# Side-chain substitutions in a minibinder against ferritin

The target was ferritin from Geobacteraceae.

Target sequence: MNVFDCAIKIEEEARKYYETISSQSSEPDMKHLFTMLAASEEEFRDQLVNLKTTLAPELAKADAMDGAACSFRPLLTERELLEIVKDDHDLYQLSMREVEEEIRFYEELAAKTKDPATRNCLKMLAEEERRHLSVVENIYEFVEAPKTYLAWGEFSNLKDL

Starting binder sequence: MSLLLRALKLLKKLFQFKRKEIYEKFFKERLKNSNLSEDVVDKAVEKYEREKEKRKKIREEVKKQLKEVLRKIVRRRRRRRRRR

In silico complex, binder last:
């Protein structure tokens, strides 16, 4: 399994996870949320497939990764998530934890990957998720802490995204 | 849906675009280092870049929506503090 098949597999598993939560939720807002999260994962999966088929048809042979390591690893089961998440603070905490798990995943996978280019790709993905975590933390601090309009300026530099 | 949740979803989508750019760089390097002719490589890259242009509009709209949601959160937070 190459790094792209691994990423595609993970996004499909994430899609199924969110779809399951949506189907089990009785709360309309939570059901709507997880339907949209599932759709987001499906869209990203499809973008990775398009990238693979367009630019890298031969990469399917290039690198062998452990298929067992290529698994979506949610912190909470579907049931646990529906029982725990009650308000915006819970959603913020969940978002932070999910990004932290993605960082760990990319770093662990990089450590096990023999191909230097693939390792560098995984390290760059981990670094990008660290930037993601920083922005999530800034949003939380901005929302929960008494800050001036100067904190708003930190969000205006979204051009790097 | 809460404003915070909407902001977090939009942010996730933006970082998905950033991760895709990292994959694109990796794929382009692999394609360049392949046994394929330079002409074949150039055509594949050109085809992909044309398809990529469609997504630029979506990415910019997501950025705009995120900024709007964050501005709403700030305004809502200021109103709550005045009531205290």
């Amino acid at each position: 399994m190459n790094v792209f098949d691994c990423a595609i597999k993970i996004e499909e598993e994430a899609r199924k996870y969110y779809e399951t939560i949506s189907s089990q939720s009785s709360e309309p807002d939570m059901k709507h949320l997880f339907t949209m999260l599932a759709a987001s994962e499906e869209e990203f999966r499809d973008q990775l497939v398009n990238l693979k088929t367009t630019l890298a048809p031969e990469l399917a042979k290039a690198d062998a990764m452990d298929g067992a390591a290529c698994s979506f690893r949610p912190l909470l089961t579907e049931r646990e998530l529906l029982e725990i998440v009650k308000d915006d603070h819970d959603l913020y905490q969940l978002s932070m934890r999910e990004v932290e798990e993605e960082i760990r995943f990319y770093e662990e996978l990089a450590a096990k990957t023999k191909d230097p280019a693939t390792r560098n790709c995984l390290k760059m993905l981990a670094e990008e998720e660290r930037r993601h975590l920083s922005v999530v933390e800034n949003i939380y601090e901005f929302v929960e802490a008494p800050k001036t309009y100067l904190a708003w300026g930190e969000f205006s530099n979204l051009k790097d995204l | 849906m809460s404003l915070l949740l909407r902001a977090l979803k939009l942010l996730k989508k933006l970082f998905q675009f950033k991760r895709k750019e990292i994959y694109e760089k990796f794929f382009k390097e692999r394609l360049k280092n392949s046994n394929l002719s330079e002409d074949v490589v150039d055509k594949a890259v050109e085809k992909y870049e044309r398809e990529k242009e469609k997504r630029k509009k979506i990415r910019e709209e997501v950025k705009k929506q995120l900024k709007e949601v964050l501005r709403k959160i700030v305004r809502r937070r200021r109103r709550r503090r005045r009531r205290r």

All structures and outcomes described here were predicted by computer, and none was checked by experiment.

Variant 1. Carrying F15I, the binder was predicted to attach to the target far less firmly than the starting design. In the binder's first helix, F15 had rested against target E128, R131, H132, V135 and L161, whereas isoleucine reached only H132. A short, branched side chain probably could not cover the surface that the flat ring had spanned. The starting design remained the baseline.

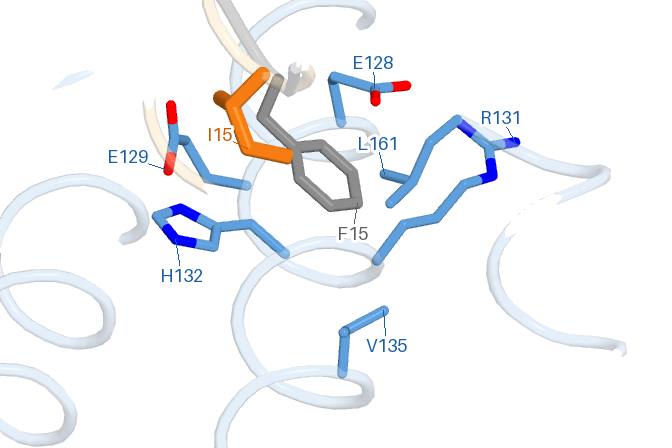
F15I beside target E128, R131, H132, V135 and L161, with the old side chain in gray, the new one in orange and target residues in blue. Each close-up shows one of several predicted models, with close polar atoms joined by dashes; some don't hold up in repeat predictions, and the text doesn't count them.

Variant 2. With K9Y in place, modelled binding was much stronger than for the baseline. This first-helix lysine had lain against target M36, and the tyrosine settled on target L33 and L37 instead. These neighbours are all hydrophobic, so an aromatic ring plausibly suited them better than a charged side chain. Nearby, binder L11 gained contact with target I139 and binder K12 formed a salt bridge with target E98, although binder F15 lost some packing. K9Y was carried forward in the new baseline.

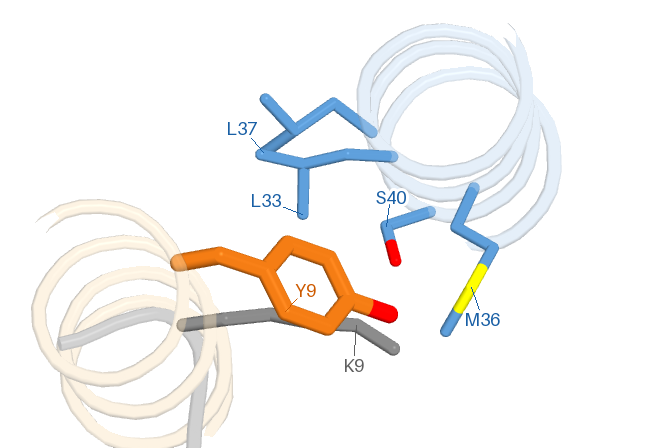
K9Y with target L33, M36, L37 and S40.

Variant 3. Per the model, S34L and I73F together probably lowered affinity by a large margin. Each site kept its partner: binder position 34, in the loop between the helices, still met target E58, and position 73, in the second helix, still met target V143. Farther away, binder L5, L8 and Y9 lost their respective contacts with target V85, L91 and L33. The added bulk may have disturbed how the binder sat, but the local contacts did not explain the drop, and this variant could not assign it to either substitution. Both were discarded.

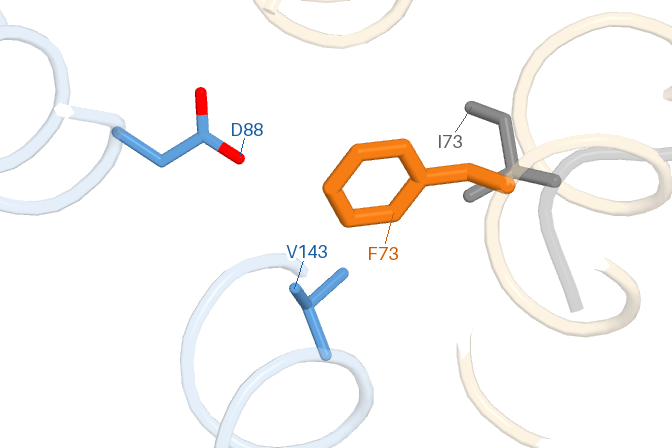
I73F with target D88 and V143.

Variant 4. The L66A variant showed essentially unchanged predicted binding. L66, in the binder's second helix, had touched target L158, while the smaller alanine made no lasting contact with the target. Trimming a side chain to alanine reveals how much its outer atoms contribute, and here they seemed to add little. The baseline kept its leucine.

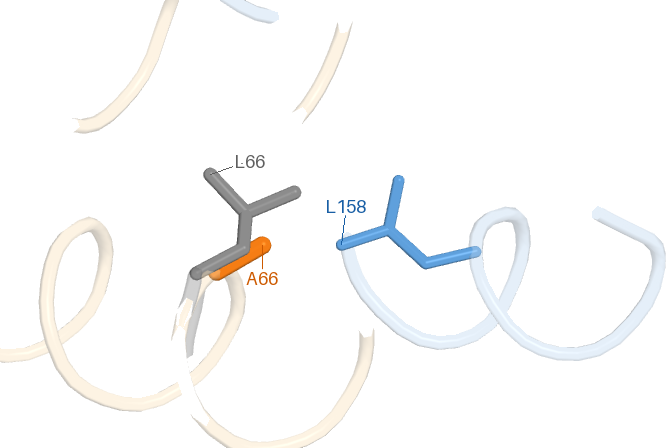
L66A with target L158.

Variant 5. Carrying K13Q, the binder was expected to attach about as firmly as the baseline. This first-helix lysine only grazed target S40 in the baseline, and glutamine did the same. A hydrogen bond between binder S2 and target D88 disappeared without evident cost. One long polar side chain apparently served as well as another at so lightly engaged a site, and the substitution was not kept.

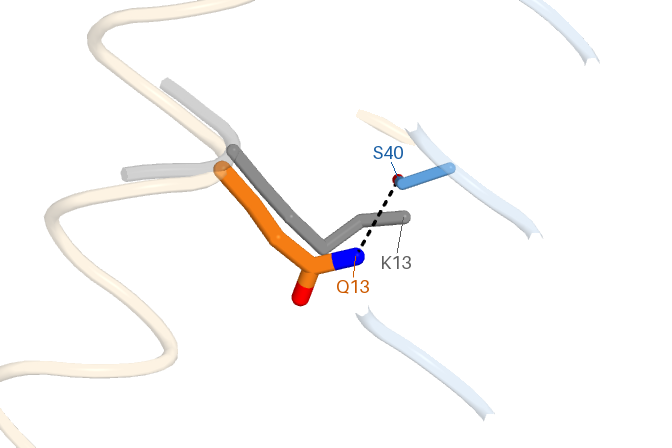
K13Q with target S40.

Variant 6. With Q16L in place, computed binding was about the same as for the baseline. Q16, in the binder's first helix, had formed a hydrogen bond with target E41 and leaned on target F44. Leucine gave up that bond but stayed against F44 and added contact with target S40. The extra packing may have offset the lost polar interaction. Glutamine stayed in the baseline.

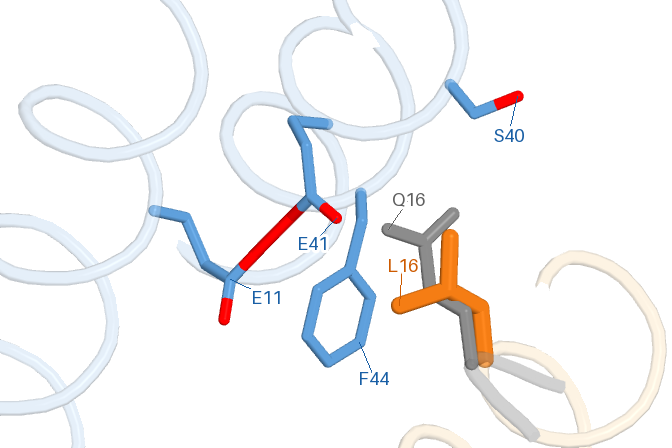
Q16L with target E11, S40, E41 and F44.

Variant 7. Per the model, M1L with R55H probably did not alter affinity. At the binder's N-terminus, leucine preserved the methionine's contact with target D29 and also reached target M30. In the second helix, histidine sat against target Q47, which the arginine had only brushed. Both sites thus touched more of the target with no net benefit, a reminder that an added contact need not be an improvement. Neither substitution was retained.

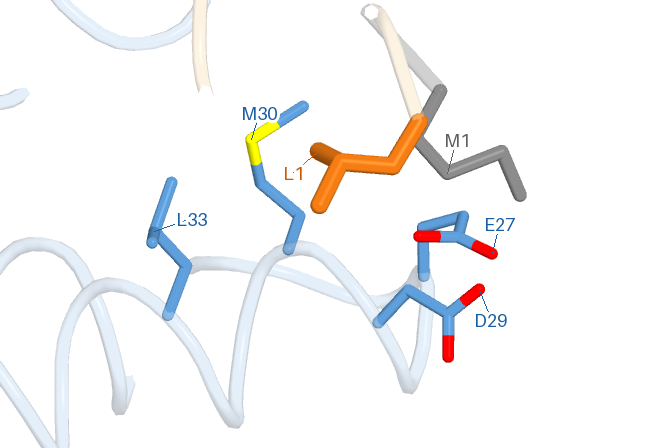
M1L with target E27, D29, M30 and L33.

Variant 8. The L4I variant showed no appreciable change in modelled binding. Near the start of the first helix, binder L4 had contacted target D88, L91 and Y92. Isoleucine, equal in size but branched closer to the backbone, held on to L91 and Y92 and let go of D88. The remaining hydrophobic packing was apparently sufficient, and the baseline stood.

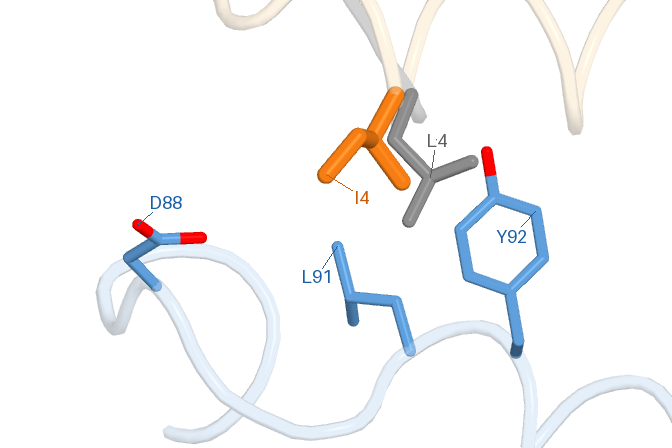
L4I with target D88, L91 and Y92.

Variant 9. Carrying S34Q, the binder was predicted to hold the target far less firmly. The loop serine had sat against target E58, but this variant docked in a different arrangement, leaving the glutamine only just within reach of target V143. Taken with the variant containing S34L, this suggested that the loop accommodated larger side chains poorly, whether polar or hydrophobic. The contacts did not reveal why the binder moved. Serine was retained.

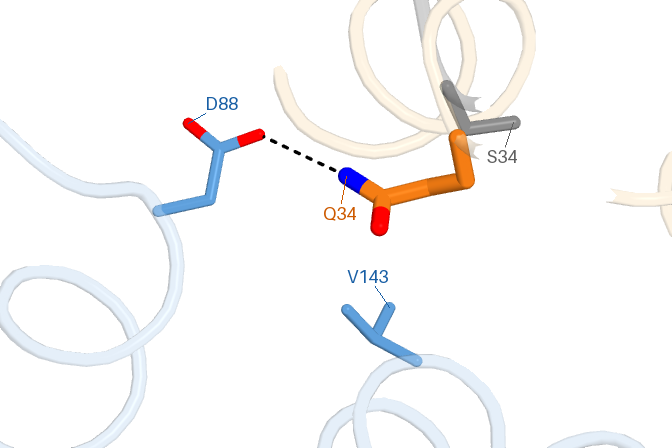
S34Q with target D88 and V143, the old binder superimposed on the new placement.

Variant 10. With I73L in place, predicted binding roughly matched the baseline. Leucine lay against target V143 from the second helix, just as isoleucine had, so the exact branching seemed unimportant there. Because this swap added no bulk, it left open whether the earlier phenylalanine had been harmful. The baseline did not change.

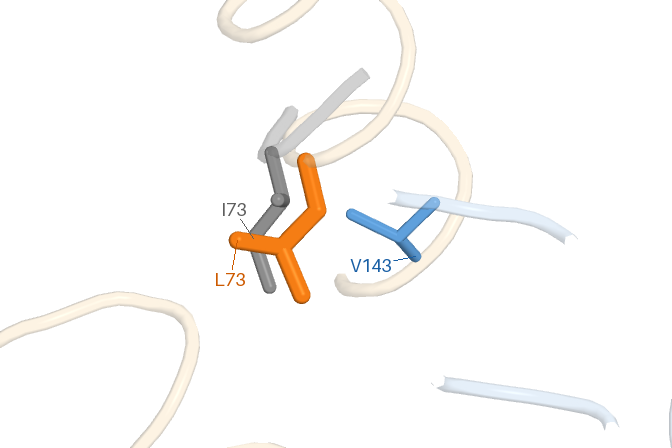
I73L with target V143.

Variant 11. Per the model, F27M with R30G probably left affinity where it was. Late in the first helix, binder F27 had covered target L51, T54 and L55; methionine kept both leucines and exchanged T54 for target F4 and A56. Binder R30 had touched target L55, formed a salt bridge with target D115 and hydrogen-bonded to target T118, whereas glycine merely skimmed target L59. The binder also shifted on the target, and the rearranged packing may have compensated for the lost polar bonds. The pair was set aside.

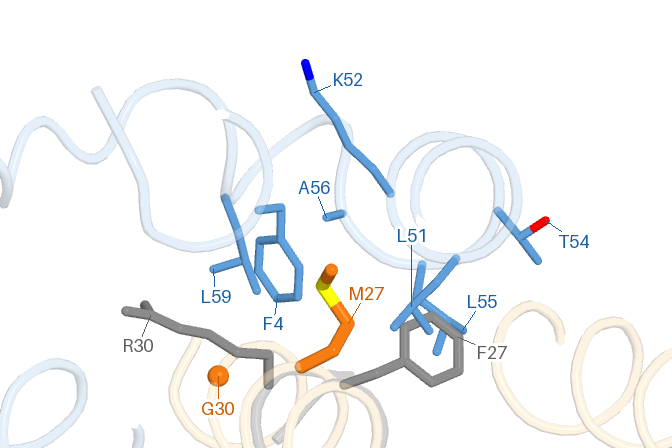
F27M and R30G with target F4, L51, T54, L55, A56 and L59.

Variant 12. The R77K variant showed about the same computed binding as the baseline. From the second helix, binder R77 had made salt bridges with target D88 and E144 while resting on target V143. Lysine preserved the interactions with E144 and V143 but not the bridge to D88. Keeping a positive charge on a long side chain may have been enough beside this acidic surface. The baseline kept arginine.

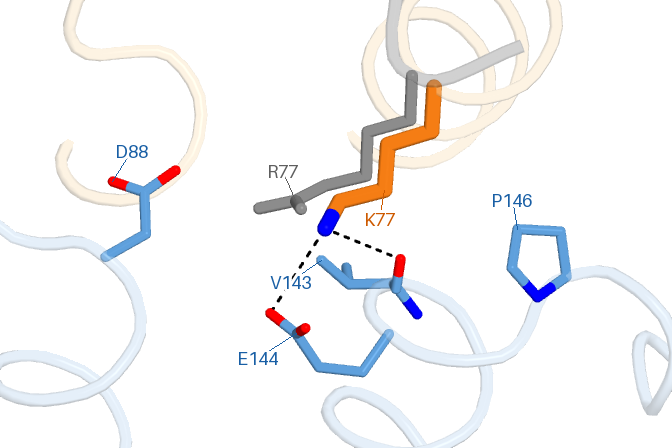
R77K with target D88, V143, E144 and P146.

Variant 13. Carrying F15H and K67M, the binder was predicted to attach more firmly. In the baseline, binder F15 had contacted target H132, V135, V136 and L161. Histidine stayed against H132 and both packed against and hydrogen-bonded to target E128 and E129. Unlike the earlier isoleucine, it preserved a flat ring, with nitrogens that could pair with glutamates. In the second helix, binder K67 had lain on target F155 and L158, and methionine lay on W152 and L158, a hydrophobic patch that plausibly suited an uncharged side chain. Either substitution, or both, could have produced the gain, and both joined K9Y in the new baseline.

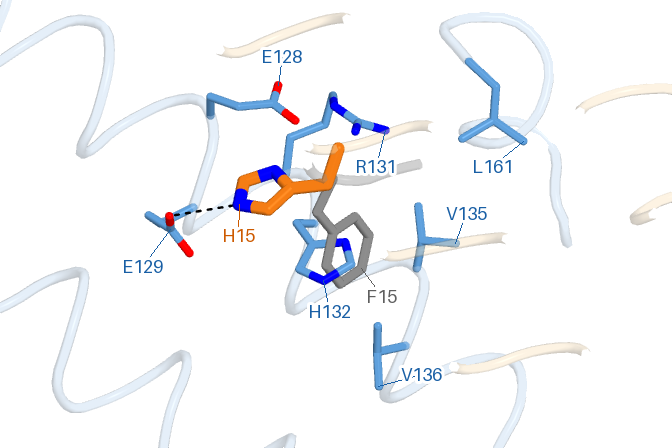
F15H with target E128, E129, H132, V135, V136 and L161.

Variant 14. With L4P in place, modelled binding was about level with the new baseline. Binder L4 had touched target D88, Y92 and V143. Proline remained against D88 and V143, and its backbone formed a hydrogen bond with Y92. Proline usually disrupts a helix but is often tolerated in the first turn, which may explain the lack of a penalty. It was not carried forward.

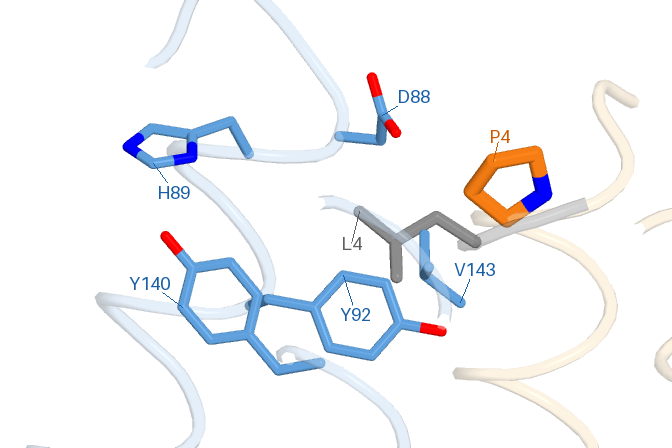
L4P with target D88, H89, Y92, Y140 and V143.

Variant 15. Per the model, M1L with Y23N probably reduced affinity sharply. Binder M1 had contacted target H32, L33 and M36, and leucine moved to target D29. In the first helix, binder Y23 had filled a largely hydrophobic pocket lined by target F4, A7, F44, L48, C121 and L125. The small, polar asparagine scarcely reached F44, L48 and C121. Since M1L had been tolerated in an earlier pairing, the emptied pocket was the likelier cause, although Y23N was never tested alone. Both substitutions were rejected.

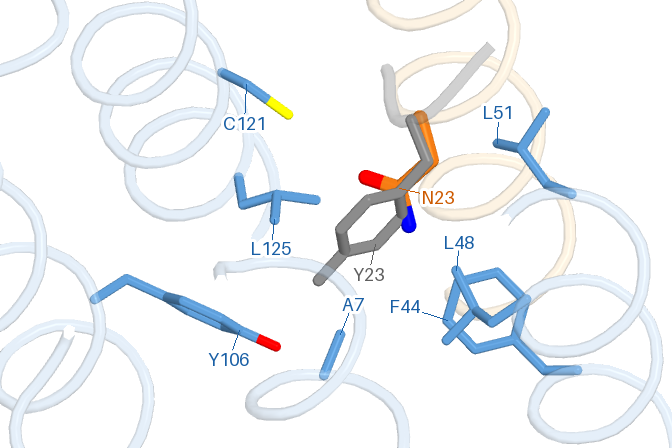
Y23N with target A7, F44, L48, C121 and L125.

Variant 16. The variant combining K18R and R81K showed essentially unchanged predicted binding. At binder position 18 in the first helix, arginine added a salt bridge to target E128 and kept a hydrogen bond to the backbone of target D160. However, it lost contact with target L161 and remained close to the like charge of target R131. Near the binder's C-terminus, K81 touched target K147, where arginine had found no stable partner. Gains and losses may have cancelled, and the baseline was retained.

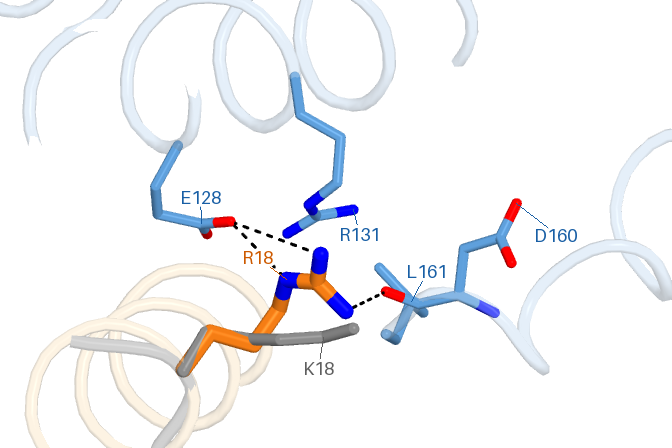
K18R with target E128, R131, D160 and L161.

Variant 17. Carrying L14I, the binder was expected to attach with about equal firmness. Both side chains met target L161 from the first helix, suggesting that either hydrophobic shape would serve. Elsewhere, binder K20 gained a hydrogen bond to target Q47, while binder Y48 lost hydrogen bonds to target N50 and packing against target L51, with no clear net effect. The substitution was not adopted.

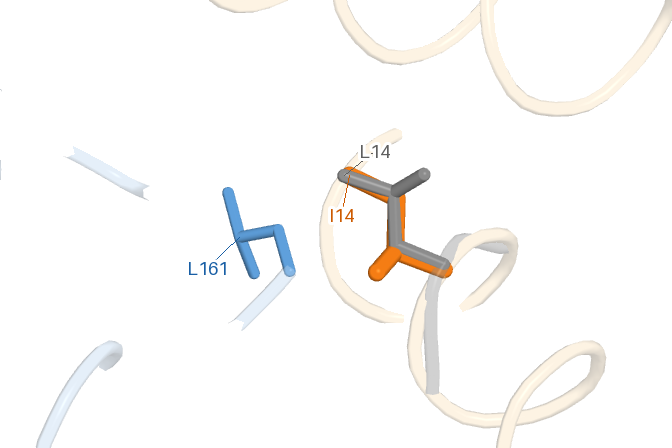
L14I with target L161.

The best design overall was variant 13, which carried K9Y, F15H and K67M. It was predicted to bind far better than the starting design, and its interface was modelled with confidence.

Final binder sequence: MSLLLRALYLLKKLHQFKRKEIYEKFFKERLKNSNLSEDVVDKAVEKYEREKEKRKKIREEVKKQLMEVLRKIVRRRRRRRRRR

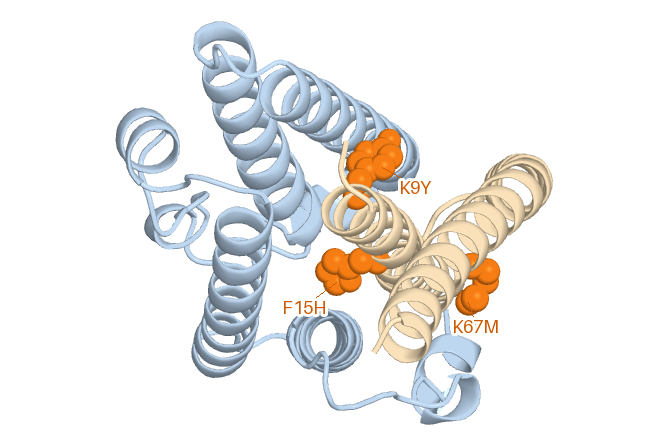
The final complex, with the target in pale blue, the binder in pale orange and the side chains introduced by K9Y, F15H and K67M as orange spheres.

Taken together, the predictions favored a binder whose long first helix carried most of the interface, with rings at positions 9, 15 and 23. The clearest gain came from tyrosine in place of lysine at binder position 9, beside the hydrophobic stretch of target L33, M36 and L37; in the final design it rested on M36. Binder position 15 appeared to need a flat ring, and histidine, favored in combination with methionine at 67 against target W152 and L158, also supplied hydrogen bonds to target E128 and E129. Binder position 23 appeared to need a large side chain such as tyrosine to fill the pocket around target F4, F44, L48 and L125. In the binder's loop, the predictions favored the small serine at position 34, next to target E58.

Conservative swaps at binder positions 4, 14, 73 and 77 made little predicted difference, as did removing the charge at 13, the hydrogen bond at 16 or the bulk at 66. The changes to avoid, according to the predictions, were a short branched side chain at 15, a larger residue at 34 and, most likely, a small polar residue at 23.